Student: The target is a DUF4224 domain-containing protein from Bradyrhizobium.

Target sequence: MASETEILTDEECASLLLVGNVPVNGRAPLIPAAHRDRLIALGYVVHLTGRLRMTTQGRVRIYAKQLARS

Starting minibinder: SEKERKEAIRKLKILLKQLQALEKQFKKYKNGPSPLAKPLLADTRNAVFYVKMVLKEYANDAETLKAAVEYMTPIVELFQAMLVNVIAAAIAAQ

Modelled complex:
């Protein structure tokens, strides 16, 4: 159902944003290992081509939250 | 295989053209009423850079090329859908 999608702490959300906002030519973000592991397990982050990258699912979550506040 | 490598390169080049078209559209609307236009422009520019990097640095790595296609295909579809929302917000604000 939808239960797996939603409970990120504010700190975990900040880590997700760091992964998604870092320019491709910039340094990989430093995020806590617990956040990395959980974000990967939830499908919001993947390790690809040498660094952490935000998935489509992560982007959908970020954009949906932004639209809900607007 | 060589056939799969060439097919992945072809798909990445199509995705790159789509991303470049999206970049122009989000740039057009970056100062419009949608709060997502600027984030989407930045995300699209990063995606353009990523696809160019993969095509340049992983041209002989079929597995990585295929993984990049799988990663980028739904992202481009999402950006295309989000462009519809950005344009709709601009129309509604007129």
């Amino acid at each position: 159902m939808a239960s797996e999608t939603e409970i990120l702490t504010d700190e975990e959300c900040a880590s997700l944003l760091l992964v998604g906002n870092v320019p491709v030519n910039g340094r990989a973000p430093l995020i806590p290992a617990a956040h990395r592991d959980r974000l990967i397990a939830l499908g919001y982050v993947v390790h690809l081509t040498g660094r952490l990258r935000m998935t489509t699912q992560g982007r959908v979550r970020i954009y949906a939250k932004q639209l809900a506040r607007s | 295989s060589e056939k799969e490598r060439k097919e992945a390169i072809r798909k990445l080049k199509i995705l790159l053209k789509q991303l470049q078209a999206l970049e122009k559209q989000f740039k057009k609307y970056k100062n419009g009423p949608s709060p997502l236009a600027k984030p989407l422009l930045a995300d699209t520019r990063n995606a353009v850079f990523y696809v160019k990097m993969v095509l340049k640095e992983y041209a002989n790595d079929a597995e990585t090329l295929k993984a990049a296609v799988e990663y980028m295909t739904p992202i481009v579809e999402l950006f295309q859908a989000m462009l519809v929302n950005v344009i709709a917000a601009a129309i509604a604000a007129q």

Tutor: All structures and effects on binding here are computed predictions, not measurements.

Student: Does D to V at position 43 make this a better or a worse binder?

Tutor: A far worse one, by prediction. The binder's D43, on helix 2, forms a salt bridge with target R59 and a hydrogen bond to target Y63. Valine's side chain can make neither, which probably explains why the variant has no reliable pose. The starting design remains the incumbent, our best so far.

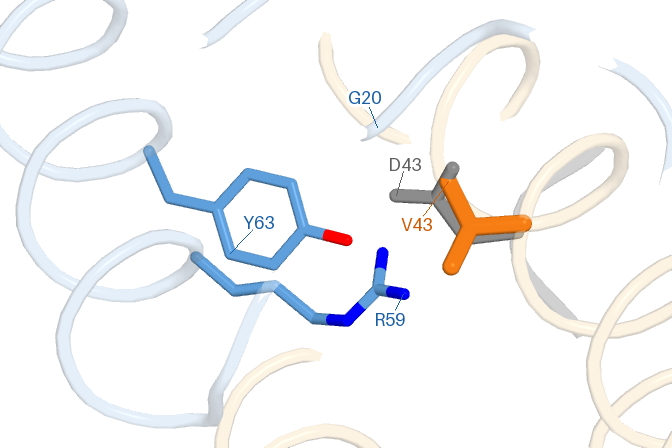
D to V at position 43, overlaid on the incumbent's pose, with the old side chain gray, the new one orange, and target G20, R59 and Y63 blue. These views use one predicted model apiece and draw its polar contacts as dashes; a bond that most other predictions lack is treated as absent in the text.

Student: Say we combine L to F at position 36, V to Q at 54, F to Y at 79 and M to Y at 82. Gain, loss, or no real change?

Tutor: A large predicted loss, so the incumbent stays. Binder L36, F79 and M82 all rest against target Y63, while V54 grazes target T49. Bulkier side chains may crowd Y63, but the variant cannot be placed with confidence, and no single mutation can be blamed.

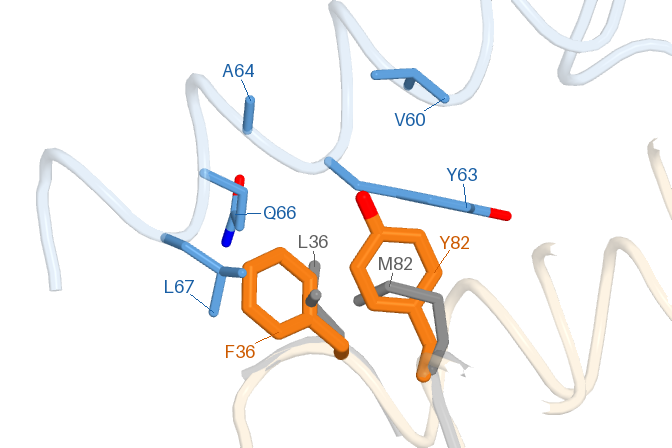
L to F at position 36 and M to Y at 82, overlaid on the incumbent's pose near target Y63, Q66 and L67.

Student: Will the target be bound less tightly after R to K at position 10?

Tutor: No, about equally tightly in the prediction. Neither side chain keeps contact with the target from this helix 1 position, and the charge is preserved. Binder L78 loses its contact with target R59 at no evident cost. R10 stays.

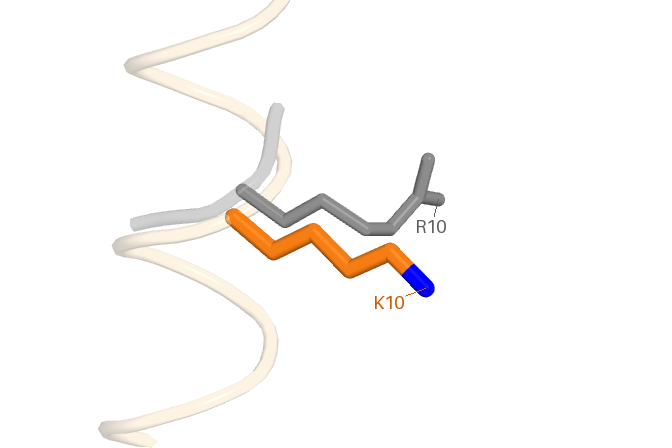
R to K at position 10, with no target residue close enough to draw.

Student: Is the binder better or worse with L to E at position 40, Y to H at 50, A to M at 67 and L to M at 78?

Tutor: Far worse, as modelled, and all four are dropped. In the incumbent, L40 and L78 lie against target Y63, Y50 meets target T49 and R53, and A67 skims target L48. A charge in place of L40 could spoil the hydrophobic packing, but with several mutations and no trustworthy pose, that is conjecture.

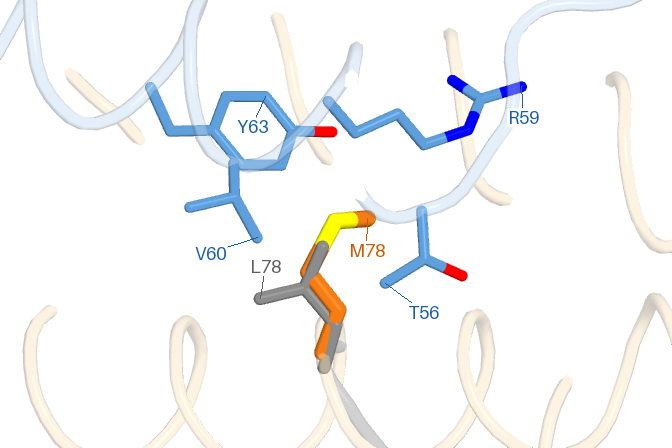
L to M at position 78, overlaid on the incumbent's pose near target T56, R59, V60 and Y63.

Student: Suppose we put in A to V at position 68. Gain, loss, or no real change?

Tutor: A predicted gain, and this variant becomes the incumbent. Alanine here on helix 3 has no stable target contact, whereas valine reaches L48 on a target strand. Its extra methyl groups plausibly fill a hydrophobic gap. Binder P35 and P39 also pick up target L67 and Q66, respectively, while binder L78 loses target R59.

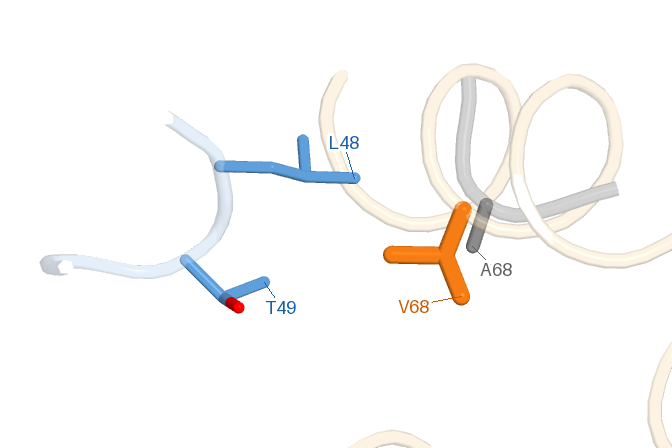
A to V at position 68, with target L48 and T49.

Student: Is the target held less tightly after F to D at position 49?

Tutor: No, more tightly, the prediction says, so D49 is carried forward. The phenylalanine on helix 2 only brushes V24 in a target loop. Aspartate settles against it, and binder M53 now does too. No salt bridge appears, so removing the bulky ring may simply let helix and loop fit more closely.

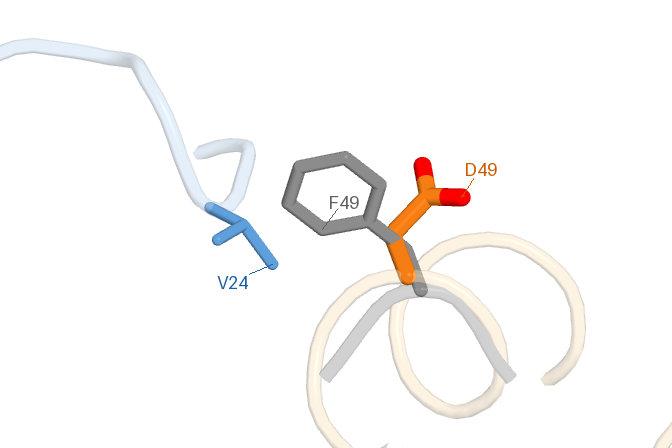
F to D at position 49, with target V24.

Student: Do S to H at position 34, A to K at 42, A to Q at 47 and L to F at 78 give a better or a worse binder?

Tutor: A better one by prediction, and all four enter the incumbent. Q47 hydrogen-bonds to target R53, where alanine offered nothing. F78 keeps leucine's contacts with target R59, V60 and Y63, though not T56. H34 and K42 just reach target L67 and N21, respectively.

Elsewhere, binder N46 gains a hydrogen bond to target R53, binder Y58 gains one to the backbone of target T49, and binder M53 meets target R51. Binder F79 lets go of target R59 and Y63. The added hydrogen bonds may help, but this step isolates no mutation.

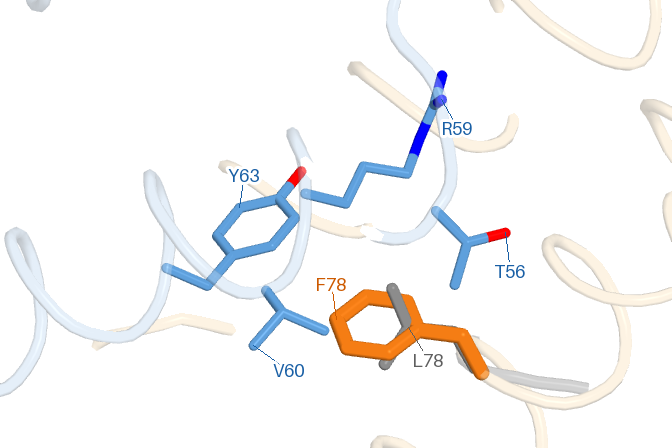
L to F at position 78, with target T56, R59, V60 and Y63.

Student: Take Y to F at position 58. Does binding gain, lose, or hold?

Tutor: It is predicted to hold, and Y58 stays. Without the hydroxyl, this binder loop residue loses its hydrogen bond to the backbone of target T49, but the ring still leans on that threonine. The bond seems dispensable.

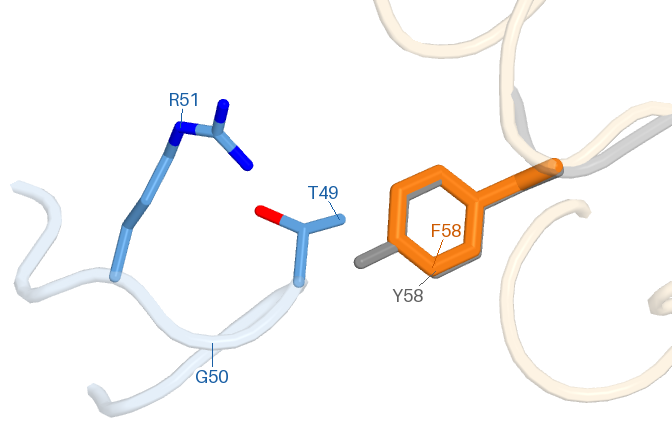
Y to F at position 58, with target T49, G50 and R51.

Student: Will binding be less tight after P to Y at position 39, D to W at 43, Q to W at 47 and A to V at 67?

Tutor: Yes, far less tight as computed, so none is kept. Binder P39 and A67 touch the target only lightly, but D43 bonds to target R59 and Y63, and Q47 to target R53. No dependable pose emerges. Losing D43 is a likely cause, given the valine result, though the other mutations may contribute.

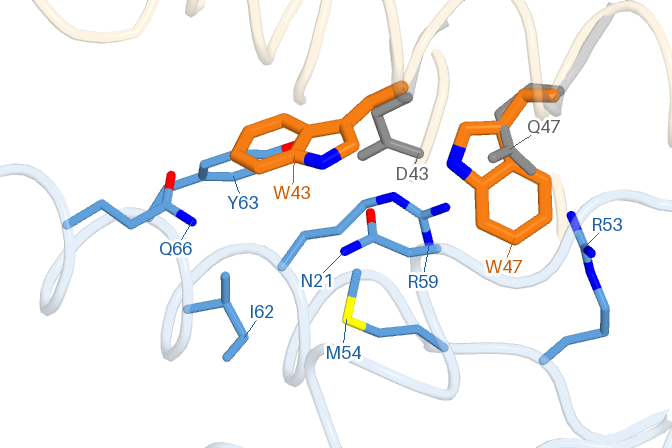
D to W at position 43 and Q to W at 47, overlaid on the incumbent's pose near target R53, R59 and Y63.

Student: Would you judge the binder better or worse with K to T at position 42?

Tutor: Neither; its predicted binding stays comparable. Binder K42 only grazes target N21, and threonine has no lasting contact, so that touch appears to matter little. The incumbent keeps K42.

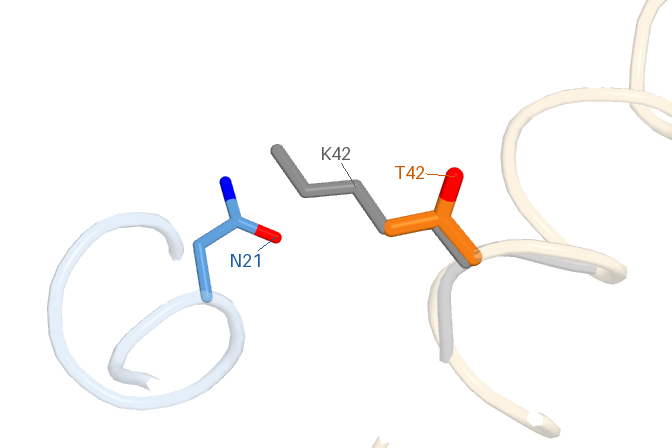
K to T at position 42, with target N21.

Student: Say we introduce Q to D at position 47. Gain, loss, or no real change?

Tutor: No real change is predicted, and Q47 stays. Its hydrogen bond to target R53 gives way to salt bridges with target R53 and R59, and binder K42, Y50 and Y71 add contacts. However, binder D43 loses its own salt bridge to R59, and binder P74 and F78 lose some packing. The two aspartates may compete for one arginine, leaving no net benefit.

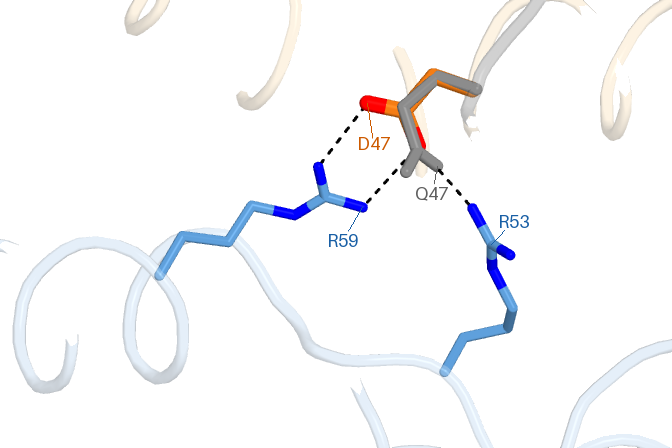
Q to D at position 47, with target R53 and R59.

Student: Does D to E at position 49 loosen the hold on the target?

Tutor: No, the modelled hold is about the same, so D49 remains. Both acids sit against target V24, suggesting room for an extra methylene but no reward for it.

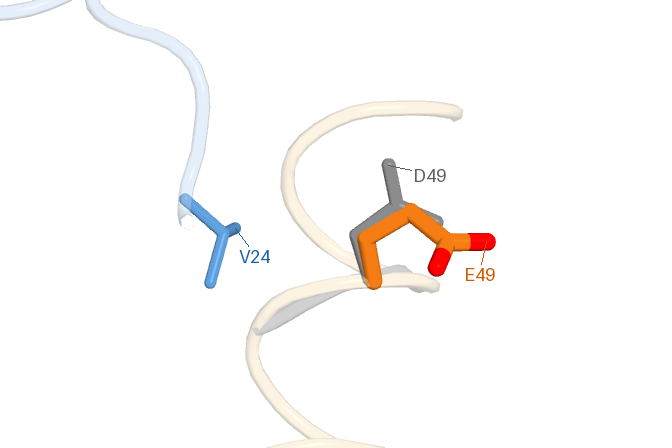
D to E at position 49, with target V24.

Student: Does Y to R at position 71 make a better or a worse binder?

Tutor: A worse one, by prediction, so Y71 stays. From helix 3, the tyrosine nestles among target V46, L48, R53 and M54 and hydrogen-bonds to the M54 backbone. Arginine retains only V46 and L48. Binder N46 also loses its hydrogen bonds to target V22 and R53, although binder Y50 and F79 gain contacts. A flexible cation probably fills this site less well than a ring, especially beside the target's arginines.

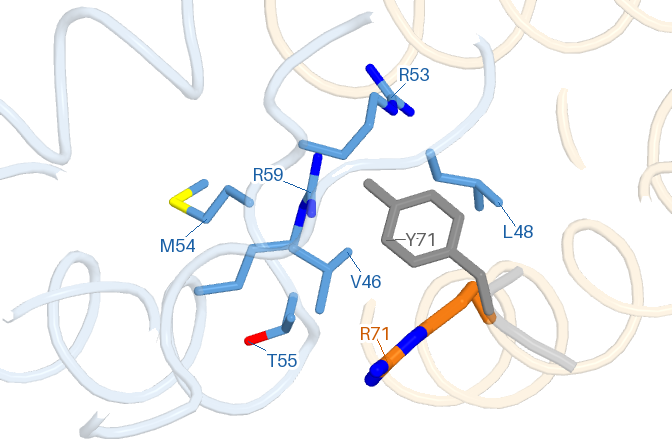
Y to R at position 71, with target V46, L48, R53 and M54.

Student: Suppose we make D to I at position 43. Gain, loss, or no real change?

Tutor: A large predicted loss, and the incumbent stands. Isoleucine cannot replace aspartate's bonds to target R59 and Y63, and the binder's placement becomes uncertain. As with valine, a hydrophobic side chain seems to leave those polar groups without a partner.

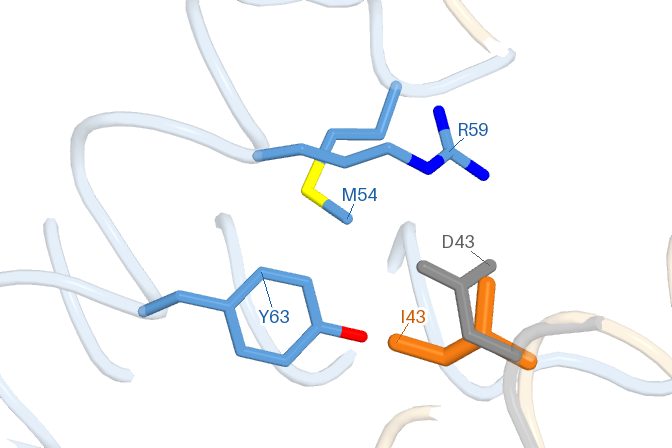
D to I at position 43, overlaid on the incumbent's pose near target M54, R59 and Y63.

Student: Is the target bound less tightly after N to Q at position 46, E to D at 70, E to Q at 77 and F to L at 78?

Tutor: No, about equally tightly as modelled, so none is adopted. Binder N46 hydrogen-bonds to target R53 and the V22 backbone; glutamine bonds to the backbone of target N21 instead. Binder positions 70 and 77 stay out of regular contact. Leucine at 78 trades target Y63 for T56, and binder F79 regains target R59. These exchanges may balance, which cautions against crediting F78 alone for the earlier gain.

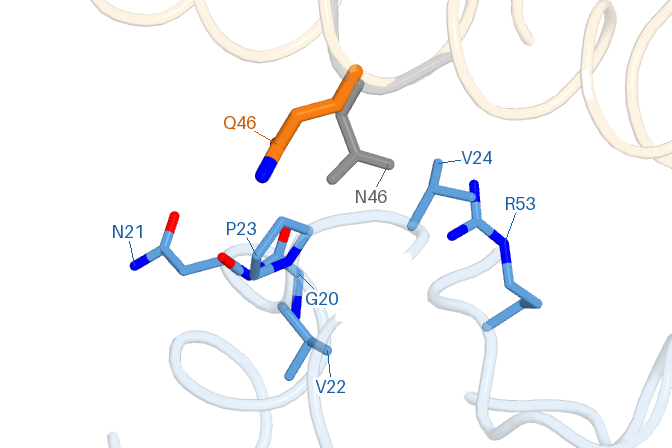
N to Q at position 46, with target N21, V22 and R53.

Student: Better or worse with R to K at position 10, A to K at 21, N to Q at 46 and T to A at 64?

Tutor: Neither; the prediction is comparable, and the incumbent is unchanged. Q46 again switches to the backbone of target N21. Binder positions 10 and 21 have no persistent target contact, and position 64 gives up only a faint touch on target T49. Binder F78 picks up target T56 as binder P74 loses it. Either amide seems acceptable at 46.

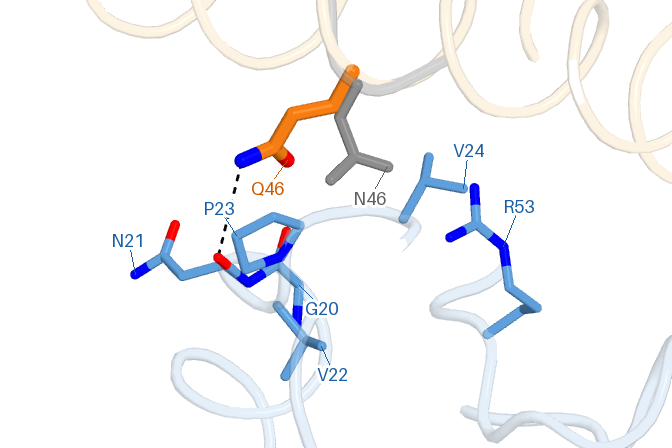
N to Q at position 46, beside target G20 through V24 and R53.

Student: Say we engineer V to L at position 68. Gain, loss, or no real change?

Tutor: No real change in predicted binding, so V68 stays. Leucine is larger, yet only skims target L48, where valine sits snugly. Binder Y50 gains contact with target V24 and a hydrogen bond to the L48 backbone, which may compensate.

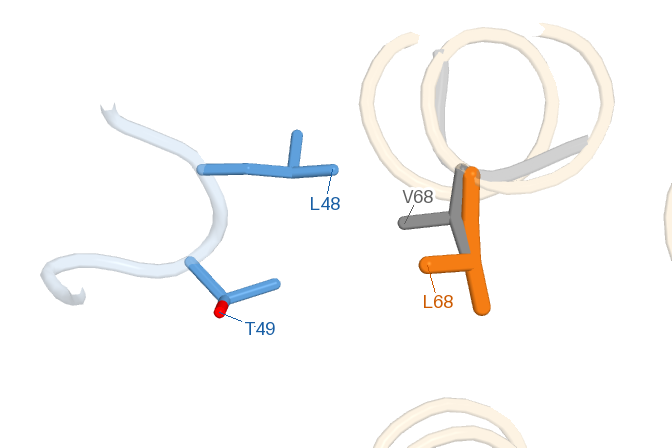
V to L at position 68, with target L48 and T49.

Student: Which design is best overall?

Tutor: The incumbent from the seventh step, predicted to bind far better than the start and with a confidently modelled interface. It carries S to H at position 34, A to K at 42, A to Q at 47, F to D at 49, A to V at 68 and L to F at 78.

Its sequence: SEKERKEAIRKLKILLKQLQALEKQFKKYKNGPHPLAKPLLKDTRNQVDYVKMVLKEYANDAETLKAVVEYMTPIVEFFQAMLVNVIAAAIAAQ

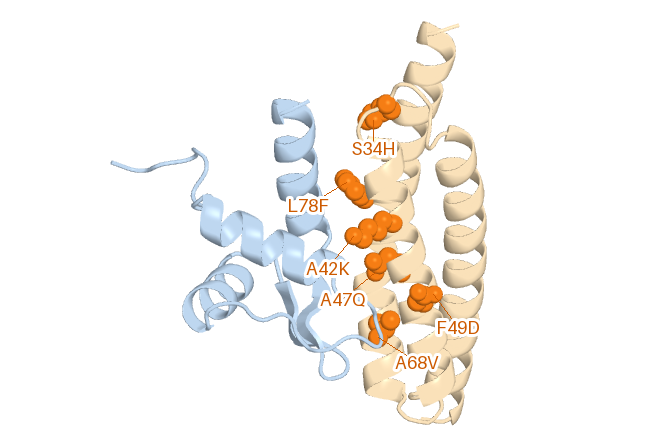
The whole final complex, with the target pale blue, the binder pale orange, and side chains that differ from the start as orange spheres.

Student: What does this target want from a binder?

Tutor: On binder helix 2, the predictions favor polar partners for the target's arginines: above all aspartate at 43, facing R59 and Y63, with glutamine or aspartate at 47 facing R53. At 49, aspartate does better than phenylalanine beside target V24, and glutamate serves about as well.

On helix 3, they favor tyrosine at 71 against target V46, L48, R53 and M54, and valine or leucine at 68 near target L48. Around the target helix bearing Y63, the favored designs keep leucines at 36 and 40 and phenylalanine or leucine at 78. Binder positions 10, 42 and 58 tolerate the mutations tried.

The predictions argue against hydrophobic residues at 43 and arginine at 71. Added bulk or charge around target Y63 also looks risky, though that evidence comes only from combined mutations.